# Mutations in an antibody Fv designed against a putative quinol monooxygenase

The target was a putative quinol monooxygenase from Azovibrio restrictus.

Target sequence: MMLLWVELQARPGAGDQLADLLAGLAQQAGSEPGVLFYAVHRQQADQNALVLYELYRDRAAWETHMALPAVQAVLQQFDALLMQPPRLVFCDPLAWSGPGPLPFSR

Starting Fv, numbered sequentially along each chain (H: heavy, L: light; target residues have no prefix): VH: EVQLQQSGAELVKPGASVKLSCKASGYDFKYHFMYWVKQRPGQGPEWIGEILPIFEQTKFNEKFKSKATLTVDKSSSTAYIQLSSLTSEDSAVYYCSSRQFDTEDGRVFAYWGQGTTLTVSS VL: DVVMTQTPKFLLVSAGDRVTITCKASQSVEDKLAWYQQKPGQSPKLLIYYASNRFTGVPDRFTGSGYGTDFTFTISAVQAEDLAVYFCQQYDDDTFTFGGGTKLEIK

Here is the predicted structure of the unmutated complex.
């Protein structure tokens, strides 16, 4: 399993448009067998700051996600919507609790 | 049509650094991995590393992690490899290679530049 | 790292002959194996991916098979333009490793 943490900073006034765009990616991710969990968050302190929590089966599943035309169409809008390139953090899951998409919590 | 045009041959002295370029055309450079490969005469290729231009995220073969630096210029659709502290072991042909995410082929090297010959000689 | 062992290192054949090249992986790579052709003075060209799928424009005489650790590449009837070095490449993990290559020459 591989976690991807993504931080996105929308331009002033673009936060809601960015949020709607990323909600579409979350819906698309629901049809991808390699995507175990995909969530879009807005930071409480900054309505233009969004965070993605993306859990993949492995790195190859993330590369497959990046290859989808629907995903690439969203990425092409980032120059217009973001103040800067997204920040990506690749993580190995270590521990979790509660029910969820992870194999050990079922 | 995908094309990868690499910079010309280099002759450099041991201990120097060199920066090689790869200009991409025929696809959207920002959204596809660019790979770098080393090949010495009579040997199989070696993967050096990769960069995804939109995020400038890199990953290296551990063998090359302290030798190579990968960068891009997204505005010119150009990828670069910088090789430092050159020795005769660095004499090789260096290729850039890319793949399109919209193909079924996965993580293969579908498109290749023509290669750049690096000679490290005193 | 997955080590790819390729045999033979060299083949000298006549036009029309059947050629067989093998690659063995040090651990299973499933079907995530590719084959390349590199003609003298040229960059590599992709021929086969996922062990058996021909890339766009690749002639039917080039075939691949295998799964796990043992893979075979075949040219059913060699032509003069097939003079090249052939090598395999695994892509199952987050690295890429290549076979040492097979030089094919035609009498």
């Amino acid at each position: 399993m591989m976690l991807l943490w993504v931080e996105l900073q929308a331009r002033p006034g673009a936060g809601d448009q960015l949020a709607d765009l990323l909600a579409g990616l979350a819906q698309q991710a629901g049809s991808e067998p390699g995507v175990l969990f995909y969530a879009v968050h807005r930071q409480q302190a900054d309505q233009n700051a969004l965070v993605l929590y993306e859990l993949y089966r492995d790195r190859a599943a993330w590369e497959t996600h990046m290859a989808l035309p629907a995903v690439q169409a969203v990425l092409q809008q980032f120059d217009a919507l973001l103040m800067q390139p997204p920040r990506l953090v690749f993580c190995d899951p270590l521990a979790w609790s509660g029910p969820g998409p992870l194999p050990f919590s079922r | 049509e995908v094309q990868l045009q690499q910079s010309g041959a280099e002759l450099v002295k041991p201990g120097a650094s060199v920066k090689l370029s790869c200009k991409a055309s025929g696809y959207d450079f920002k959204y596809h991995f660019m790979y770098w490969v080393k090949q010495r005469p009579g040997q199989g290729p070696e993967w050096i590393g990769e960069i995804l231009p939109i995020f400038e995220q890199t990953k290296f073969n551990e063998k090359f992690k302290s030798k190579a630096t990968l960068t891009v210029d997204k505005s010119s659709s150009t990828a670069y490899i910088q090789l430092s502290s050159l020795t005769s072991e660095d004499s090789a042909v260096y290729y850039c290679s890319s793949r399109q995410f919209d193909t079924e082929d996965g993580r293969v090297f579908a498109y290749w530049g023509q290669g750049t010959t690096l000679t490290v000689s005193s | 790292d997955v080590v790819m062992t390729q045999t033979p290192k060299f083949l000298l054949v006549s036009a029309g002959d059947r050629v067989t090249i093998t690659c063995k992986a040090s651990q299973s790579v499933e079907d995530k194996l590719a084959w390349y052709q590199q003609k003298p003075g040229q960059s590599p060209k992709l021929l086969i991916y996922y062990a058996s799928n021909r890339f766009t424009g690749v002639p039917d005489r080039f075939t691949g098979s295998g799964y796990g650790t043992d893979f075979t590449f075949t040219i059913s009837a060699v032509q003069a333009e097939d003079l090249a070095v052939y090598f395999c490449q695994q892509y199952d993990d987050d690295t890429f490793t290549f076979g040492g290559g097979t030089k094919l020459e035609i009498k």

All structures and outcomes described here came from model predictions, and none from experiment.

Round 1. H:Gln57Met replaced an amide in CDR-H2 with a flexible, nonpolar side chain. The starting Fv could not be placed reliably on the target, so the glutamine had no assignable partners. The mutant scored below the start and was dropped. Its placement was also uncertain, leaving no contacts to explain the result.

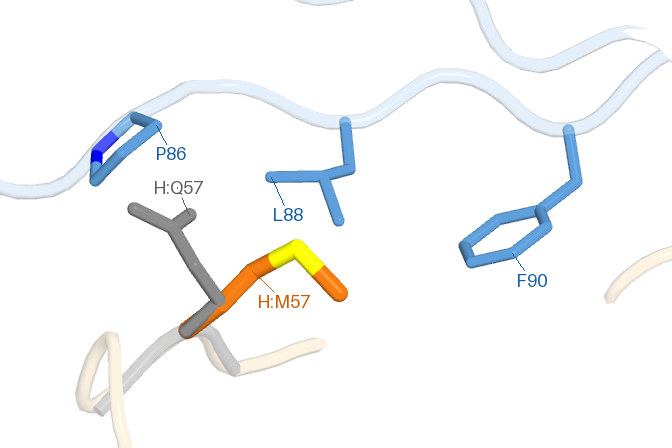
H:Gln57Met near target Pro86, Leu88 and Phe90, with the old binder overlaid on the new pose, the old side chain in gray, the new one in orange and target residues in blue. Here and below, any dashes link polar atoms that lie close in one sampled model; the description keeps to bonds found in a majority of the models.

Round 2. L:Asp94Leu exchanged a CDR-L3 carboxylate, whose contacts were unknown, for a hydrophobic group. The mutation was predicted to be harmful, and the starting Fv remained the parent sequence. No dependable binding mode emerged to suggest a cause.

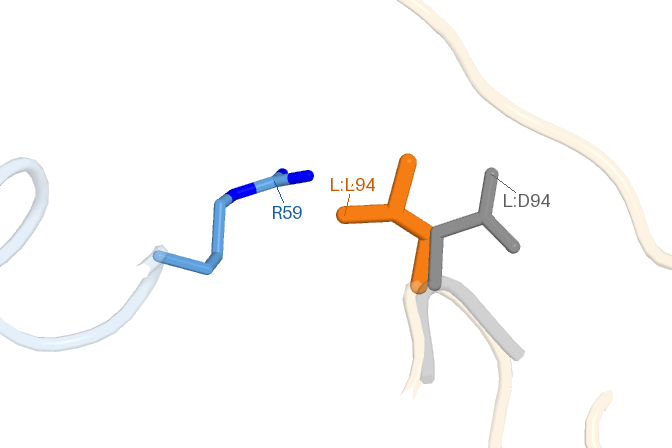
L:Asp94Leu and target Arg59, with the old binder superimposed on the new pose.

Round 3. H:Leu52Glu put a negative charge into CDR-H2, in place of a leucine with no established partner. This variant underperformed in silico and was set aside. Its pose was unresolved, so the cost of burying a charge was only a possible explanation.

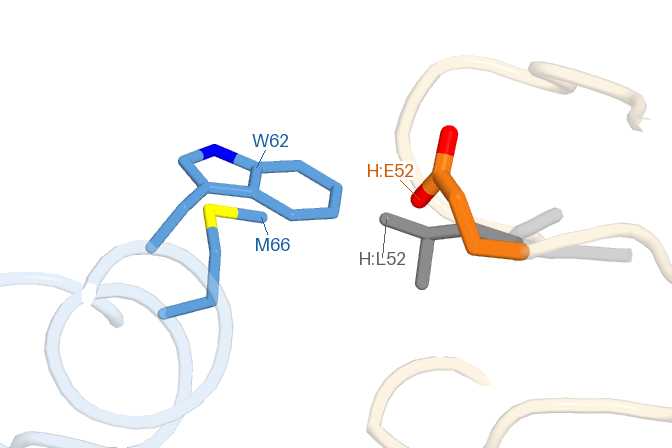
H:Leu52Glu beside target Trp62 and Met66.

Round 4. H:Phe33Tyr added a hydroxyl in CDR-H1, while H:Arg107Asp reversed a charge in CDR-H3. Neither original residue had contacts that could be trusted. The pair scored below the parent sequence and was not kept. With both changes made together and the docking still uncertain, neither could be singled out.

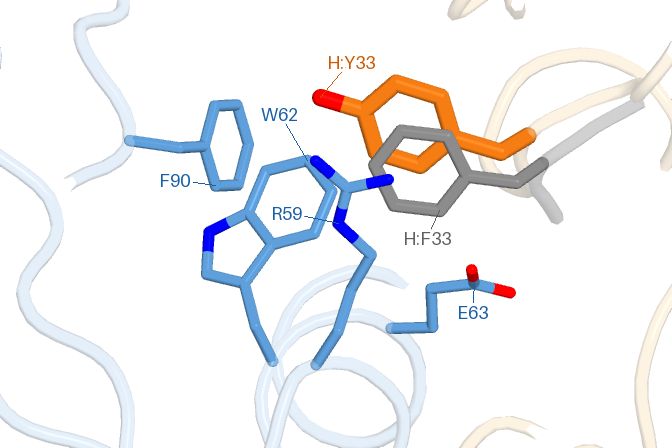
H:Phe33Tyr with target Arg59, Trp62, Glu63 and Phe90, the old binder laid over the new pose.

Round 5. H:Tyr31His and H:Phe33Pro replaced two CDR-H1 aromatics whose partners were undetermined. The combination was predicted to be harmful and was discarded. The Fv again lacked a reliable orientation. Proline restricts the backbone and may have distorted the loop, but its effect was not separated from that of the histidine.

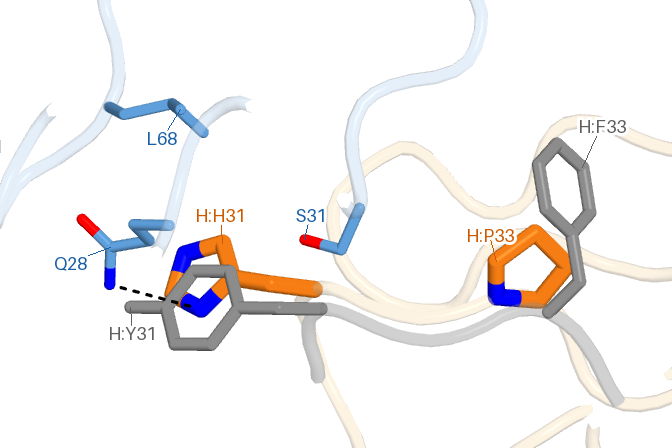
H:Tyr31His and H:Phe33Pro with target Gln28, Ser31 and Leu68, the old binder overlaid on the new pose.

Round 6. H:Phe33Lys traded the same phenyl ring, still without defined contacts, for a long, positively charged side chain. It underperformed in silico, leaving the parent sequence unchanged. No trustworthy interface appeared. Every replacement of H:Phe33 had now accompanied a decline, which suggested a preference for phenylalanine, although only lysine had been tested alone.

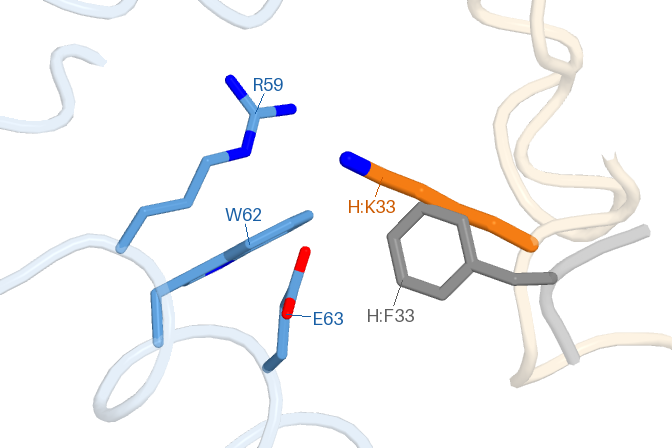
H:Phe33Lys near target Arg59, Trp62 and Glu63.

Round 7. H:Phe101Tyr added a hydroxyl to a CDR-H3 ring that had no assignable contacts. The mutant scored above the start and became the parent sequence. The Fv now adopted a credible pose, with H:Tyr101 resting against the helical target residues Glu63 and Ala67. No hydrogen bond was seen for the hydroxyl, so the contacts did not explain the advantage.

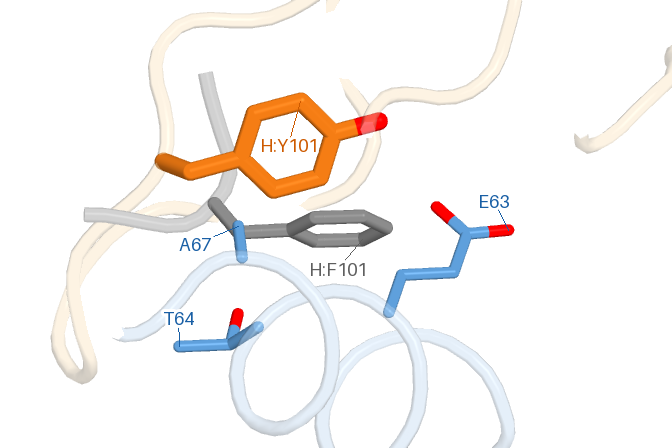
H:Phe101Tyr with target Glu63, Thr64 and Ala67, the old binder superimposed on the new pose.

Round 8. H:Tyr31Phe and H:Tyr101Phe each removed a hydroxyl, the latter undoing the previous mutation. H:Tyr31 had lain against target Gln72, Leu75 and Gln76, and H:Tyr101 against Glu63 and Ala67. The variant outperformed the parent sequence in silico by a wide margin and replaced it. The pose shifted: H:Phe31 kept the same neighbours, while H:Phe101 met Trp62, Glu63 and Met66. H:Ile54 reached Leu75, H:Glu56 reached Pro85, and the framework residue H:Lys74 formed a salt bridge with Asp79. Glu63 lost its contacts with H:Phe33 and H:Tyr35, and Arg59 its salt bridge with H:Glu50. Since only H:Tyr31Phe now distinguished this Fv from the start, it accounted for the gain over that sequence. A ring with no hydroxyl to desolvate probably settled more easily beside Leu75.

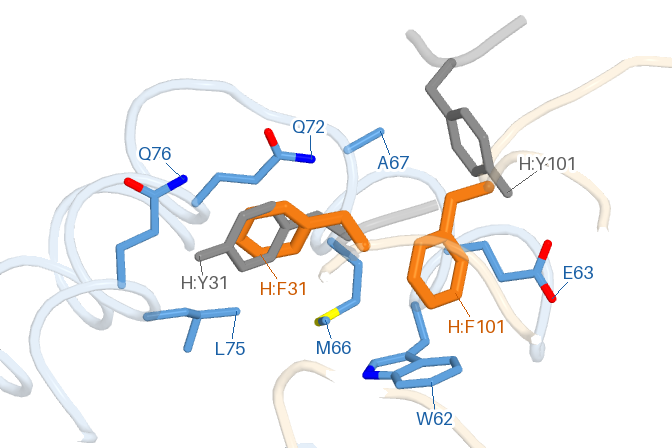
H:Tyr31Phe and H:Tyr101Phe among target Trp62, Glu63, Met66, Ala67, Gln72, Leu75 and Gln76.

Round 9. H:Lys30Asn in CDR-H1 and H:Glu50Leu in CDR-H2 removed two charges. The lysine had only grazed target Gln76, and the glutamate had only grazed Arg59. The double mutant scored far below the parent sequence and was rejected. It could no longer be placed with confidence. Such marginal contacts did not explain so large a fall, though either charge may have supported loop shape or longer-range attraction.

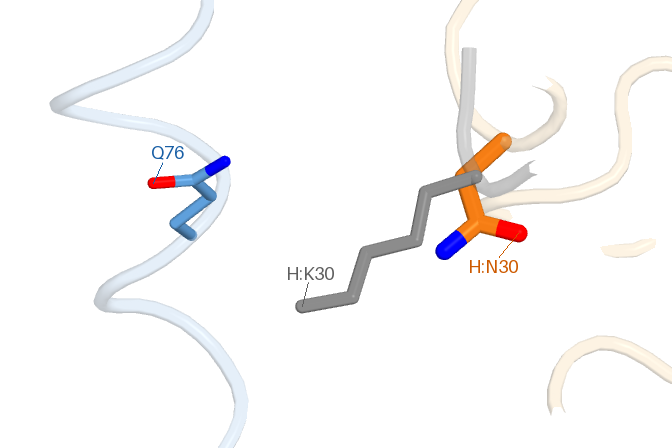
H:Lys30Asn beside target Gln76.

Round 10. H:Phe31Gln substituted a polar amide for the ring that covered target Gln72, Leu75 and Gln76. It was predicted to be very harmful, and phenylalanine was retained. The glutamine touched Gln72 and hydrogen-bonded to its backbone, but left Leu75 and Gln76. Elsewhere, H:Asp102 lost its hold on Thr64, while new contacts included salt bridges from H:Lys30 to Asp79 and from H:Glu50 to Arg59. These polar gains apparently could not replace a broad, nonpolar face lying on the helix.

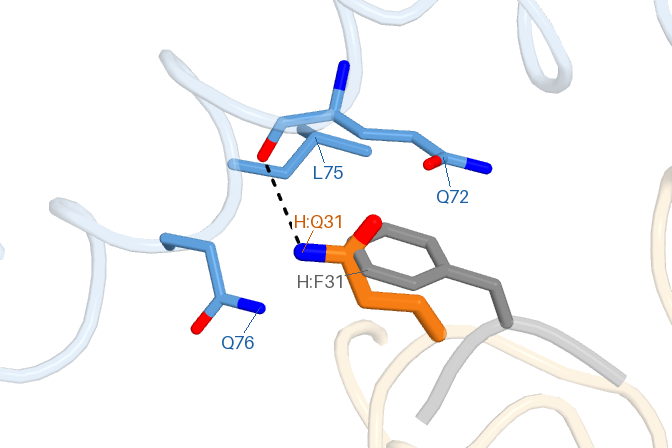
H:Phe31Gln with target Gln72, Leu75 and Gln76.

Round 11. H:Phe55Trp enlarged a CDR-H2 ring nestled among target Met66, Leu75, Phe78, Pro86 and Leu88. The mutant underperformed heavily in silico and was dropped. Tryptophan touched the same hydrophobic residues, but the Fv moved. It gained contacts with Arg59, Glu63 and Phe90, while H:Glu56 left Pro85, H:Phe101 left Trp62, and H:Asp102 lost its hydrogen bond to Thor64. The indole was probably too bulky to fit without disturbing the surrounding interface.

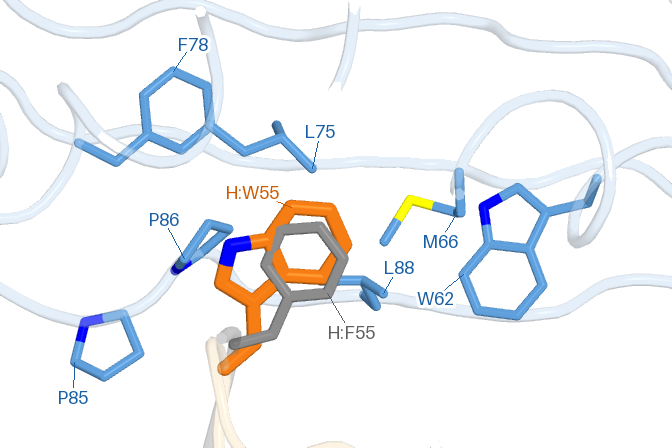
H:Phe55Trp among target Trp62, Met66, Leu75, Phe78, Pro85, Pro86 and Leu88.

Round 12. H:Phe55Ile put a smaller, branched residue into that hydrophobic cluster, and H:Arg99Gly removed a CDR-H3 side chain that formed a salt bridge with target Glu63. Together they scored below the parent sequence, so neither was kept. Isoleucine preserved most of the ring's contacts but missed Leu75, and glycine made no lasting contact. H:Phe31 also lost Leu75, and H:Phe101 lost Trp62 and Glu63, despite gains at H:Phe33, H:Glu50 and H:Gln57. Poorer filling, the missing salt bridge or a more flexible loop could each have contributed.

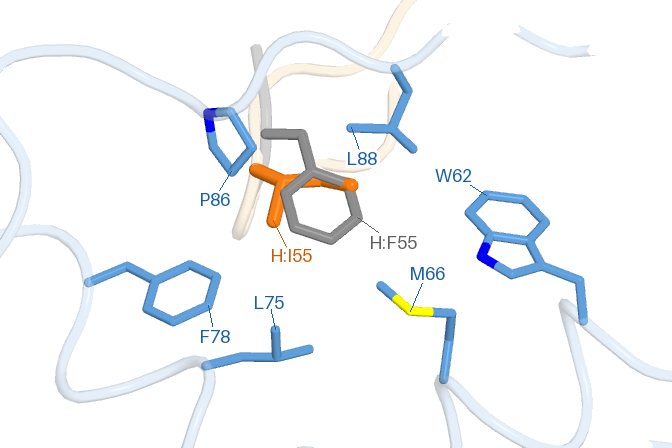
H:Phe55Ile with target Trp62, Met66, Leu75, Phe78, Pro86 and Leu88.

Round 13. H:Gln57Tyr introduced an aromatic ring where glutamine had just brushed target Leu88. The mutation was predicted to be helpful and entered the parent sequence. Tyrosine packed against both Leu88 and Phe90 on a target strand, probably extending the hydrophobic patch occupied by H:Phe55. Methionine had not helped here in round 1, but that Fv lacked a settled pose, so the difference could reflect either side-chain shape or sequence background.

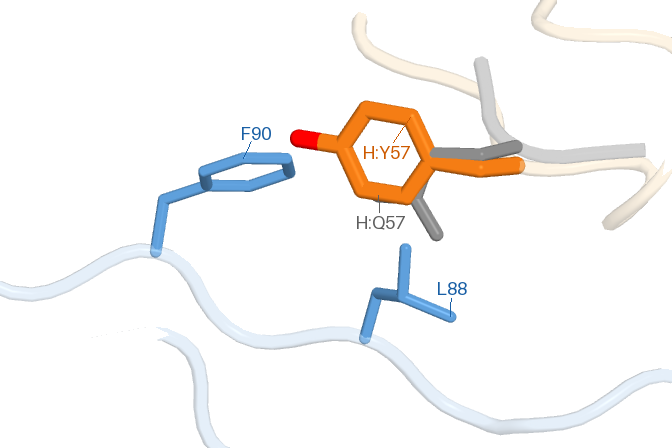
H:Gln57Tyr beside target Leu88 and Phe90.

Round 14. H:Phe31Tyr restored the hydroxyl on the ring facing target Gln72, Leu75 and Gln76, and H:Ile54Arg placed a charge at a CDR-H2 position that also touched Leu75. The result scored far below the parent sequence and was discarded. No reliable pose remained. Both mutations brought polar groups toward the same leucine, a plausible cause that agreed with round 8, although their shares could not be separated.

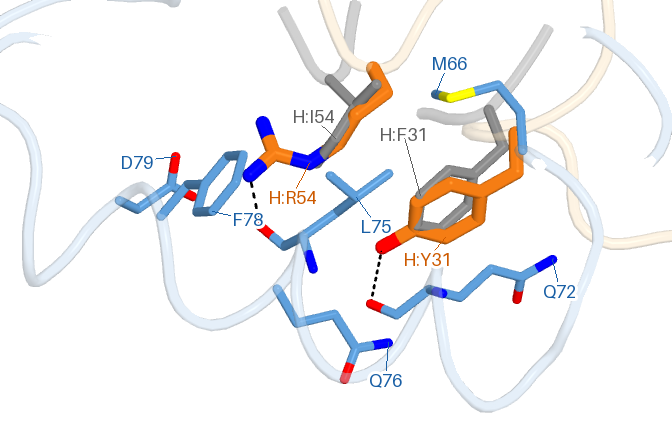
H:Phe31Tyr and H:Ile54Arg with target Met66, Gln72, Leu75, Gln76, Phe78 and Asp79.

Round 15. H:Thr103Lys added a positive charge at a CDR-H3 position with no persistent target contact. It was predicted to be harmless, scoring about level with the parent sequence, which was left as it was. Lysine found no regular partner either, presumably because the position faced solvent.

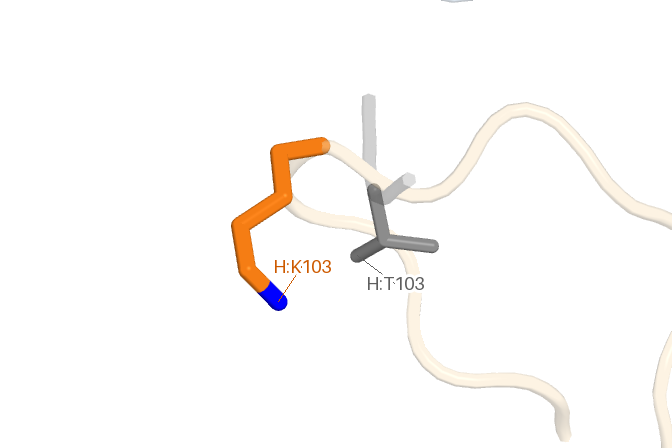
H:Thr103Lys, with no target residue near enough to be drawn.

Round 16. H:Asp102Asn swapped a CDR-H3 carboxylate for a neutral amide of similar size. In this parent sequence, the aspartate had no stable contact with the target. The mutant outperformed it in silico and was carried forward. Asparagine packed against Glu63, made a backbone hydrogen bond with it, and hydrogen-bonded to Thor64. The neighbouring H:Phe101 gained Ala67 and lost Trp62, while H:Lys30 left Gln76. Removing a negative charge near Glu63 likely eased repulsion and let the loop lie against the helix.

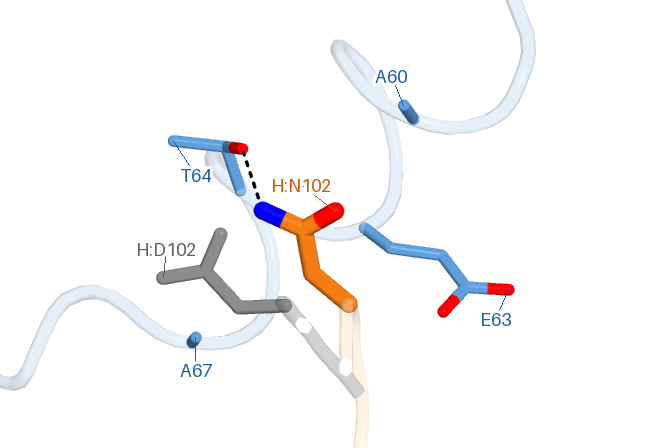
H:Asp102Asn with target Ala60, Glu63, Thr64 and Ala67.

Round 17. H:Glu56Ile replaced the CDR-H2 glutamate resting on target Pro85 with a branched hydrophobic residue. The variant scored below the parent sequence, and glutamate stayed. Isoleucine touched the same proline and nothing new, so the contacts offered no explanation. A partly exposed site may simply have suited a polar side chain better.

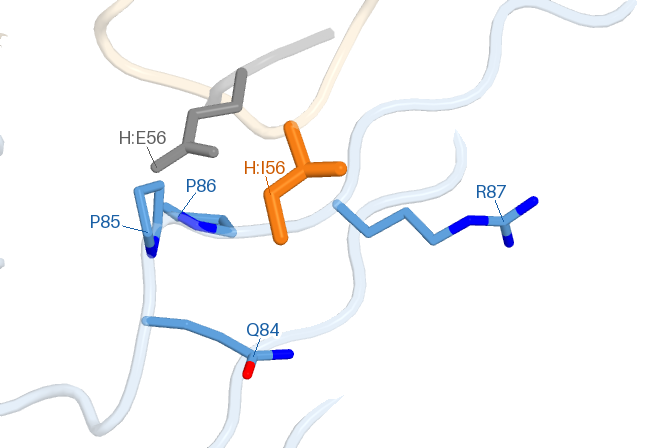
H:Glu56Ile with target Gln84, Pro85, Pro86 and Arg87, the old binder overlaid on the new pose.

Round 18. H:Asp28Arg reversed a CDR-H1 charge that lightly touched target Gln72 and Gln76, and H:Leu52Asn replaced a leucine packed against Trp62. The pair was predicted to be strongly harmful and was not adopted. Arginine hydrogen-bonded to Gln72, but asparagine only skimmed Trp62 and Met66. H:Phe31 also lost Gln76, H:Ile54 lost Leu75, and H:Phe55 lost Phe78. Loosened hydrophobic packing was the likely cost, consistent with the decline on making H:Leu52 polar in round 3, though the arginine could also have been responsible.

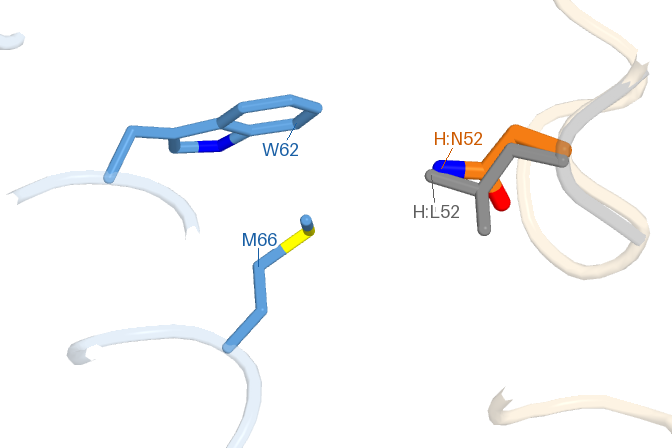
H:Leu52Asn beside target Trp62 and Met66.

The best design overall came from round 16. It carried H:Tyr31Phe, H:Gln57Tyr and H:Asp102Asn, scored far above the start and had a confidently predicted interface.

Final sequence: VH: EVQLQQSGAELVKPGASVKLSCKASGYDFKFHFMYWVKQRPGQGPEWIGEILPIFEYTKFNEKFKSKATLTVDKSSSTAYIQLSSLTSEDSAVYYCSSRQFNTEDGRVFAYWGQGTTLTVSS VL: DVVMTQTPKFLLVSAGDRVTITCKASQSVEDKLAWYQQKPGQSPKLLIYYASNRFTGVPDRFTGSGYGTDFTFTISAVQAEDLAVYFCQQYDDDTFTFGGGTKLEIK

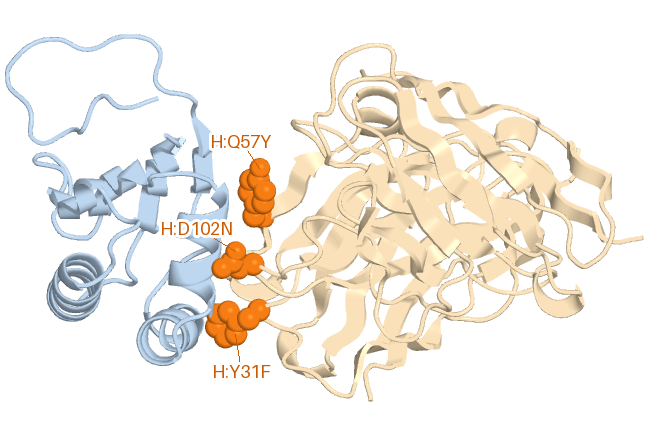
The whole final complex, with the target in pale blue, the binder in pale orange and the side chains that differ from the start as orange spheres.

Taken together, the predictions favored a heavy-chain interface built on closely fitted nonpolar side chains. They preferred phenylalanine at H:31, against target Gln72, Leu75 and Gln76, and at H:55, among Met66, Leu75, Phe78, Pro86 and Leu88. Tyrosine at H:57 extended this surface to Phe90. Around these rings, H:Phe33 and H:Leu52 covered Trp62, H:Ile54 met Leu75, and H:Phe101 lay along Glu63, Met66 and Ala67.

At the polar margins, the predictions favored a neutral hydrogen-bonding amide at H:102, next to Glu63 and Thor64, and glutamate over isoleucine at H:56. The final model also held salt bridges from H:Arg99 to Glu63 and from H:Lys74 to Asp79, although neither was tested alone. H:Arg99 and H:Arg107 both sat near the like charge of target Arg59, at an unknown cost, while H:103 tolerated lysine.

The predictions argued against a hydroxyl or amide at H:31 and a larger ring at H:55. Less directly, through paired mutations or uncertain poses, they also disfavored replacing H:Phe33, shrinking H:Phe55, placing polar residues at H:52 or H:54, and removing the charges at H:30 and H:50 together. Extra hydrogen bonds or salt bridges did not rescue any variant that disturbed the modelled hydrophobic packing.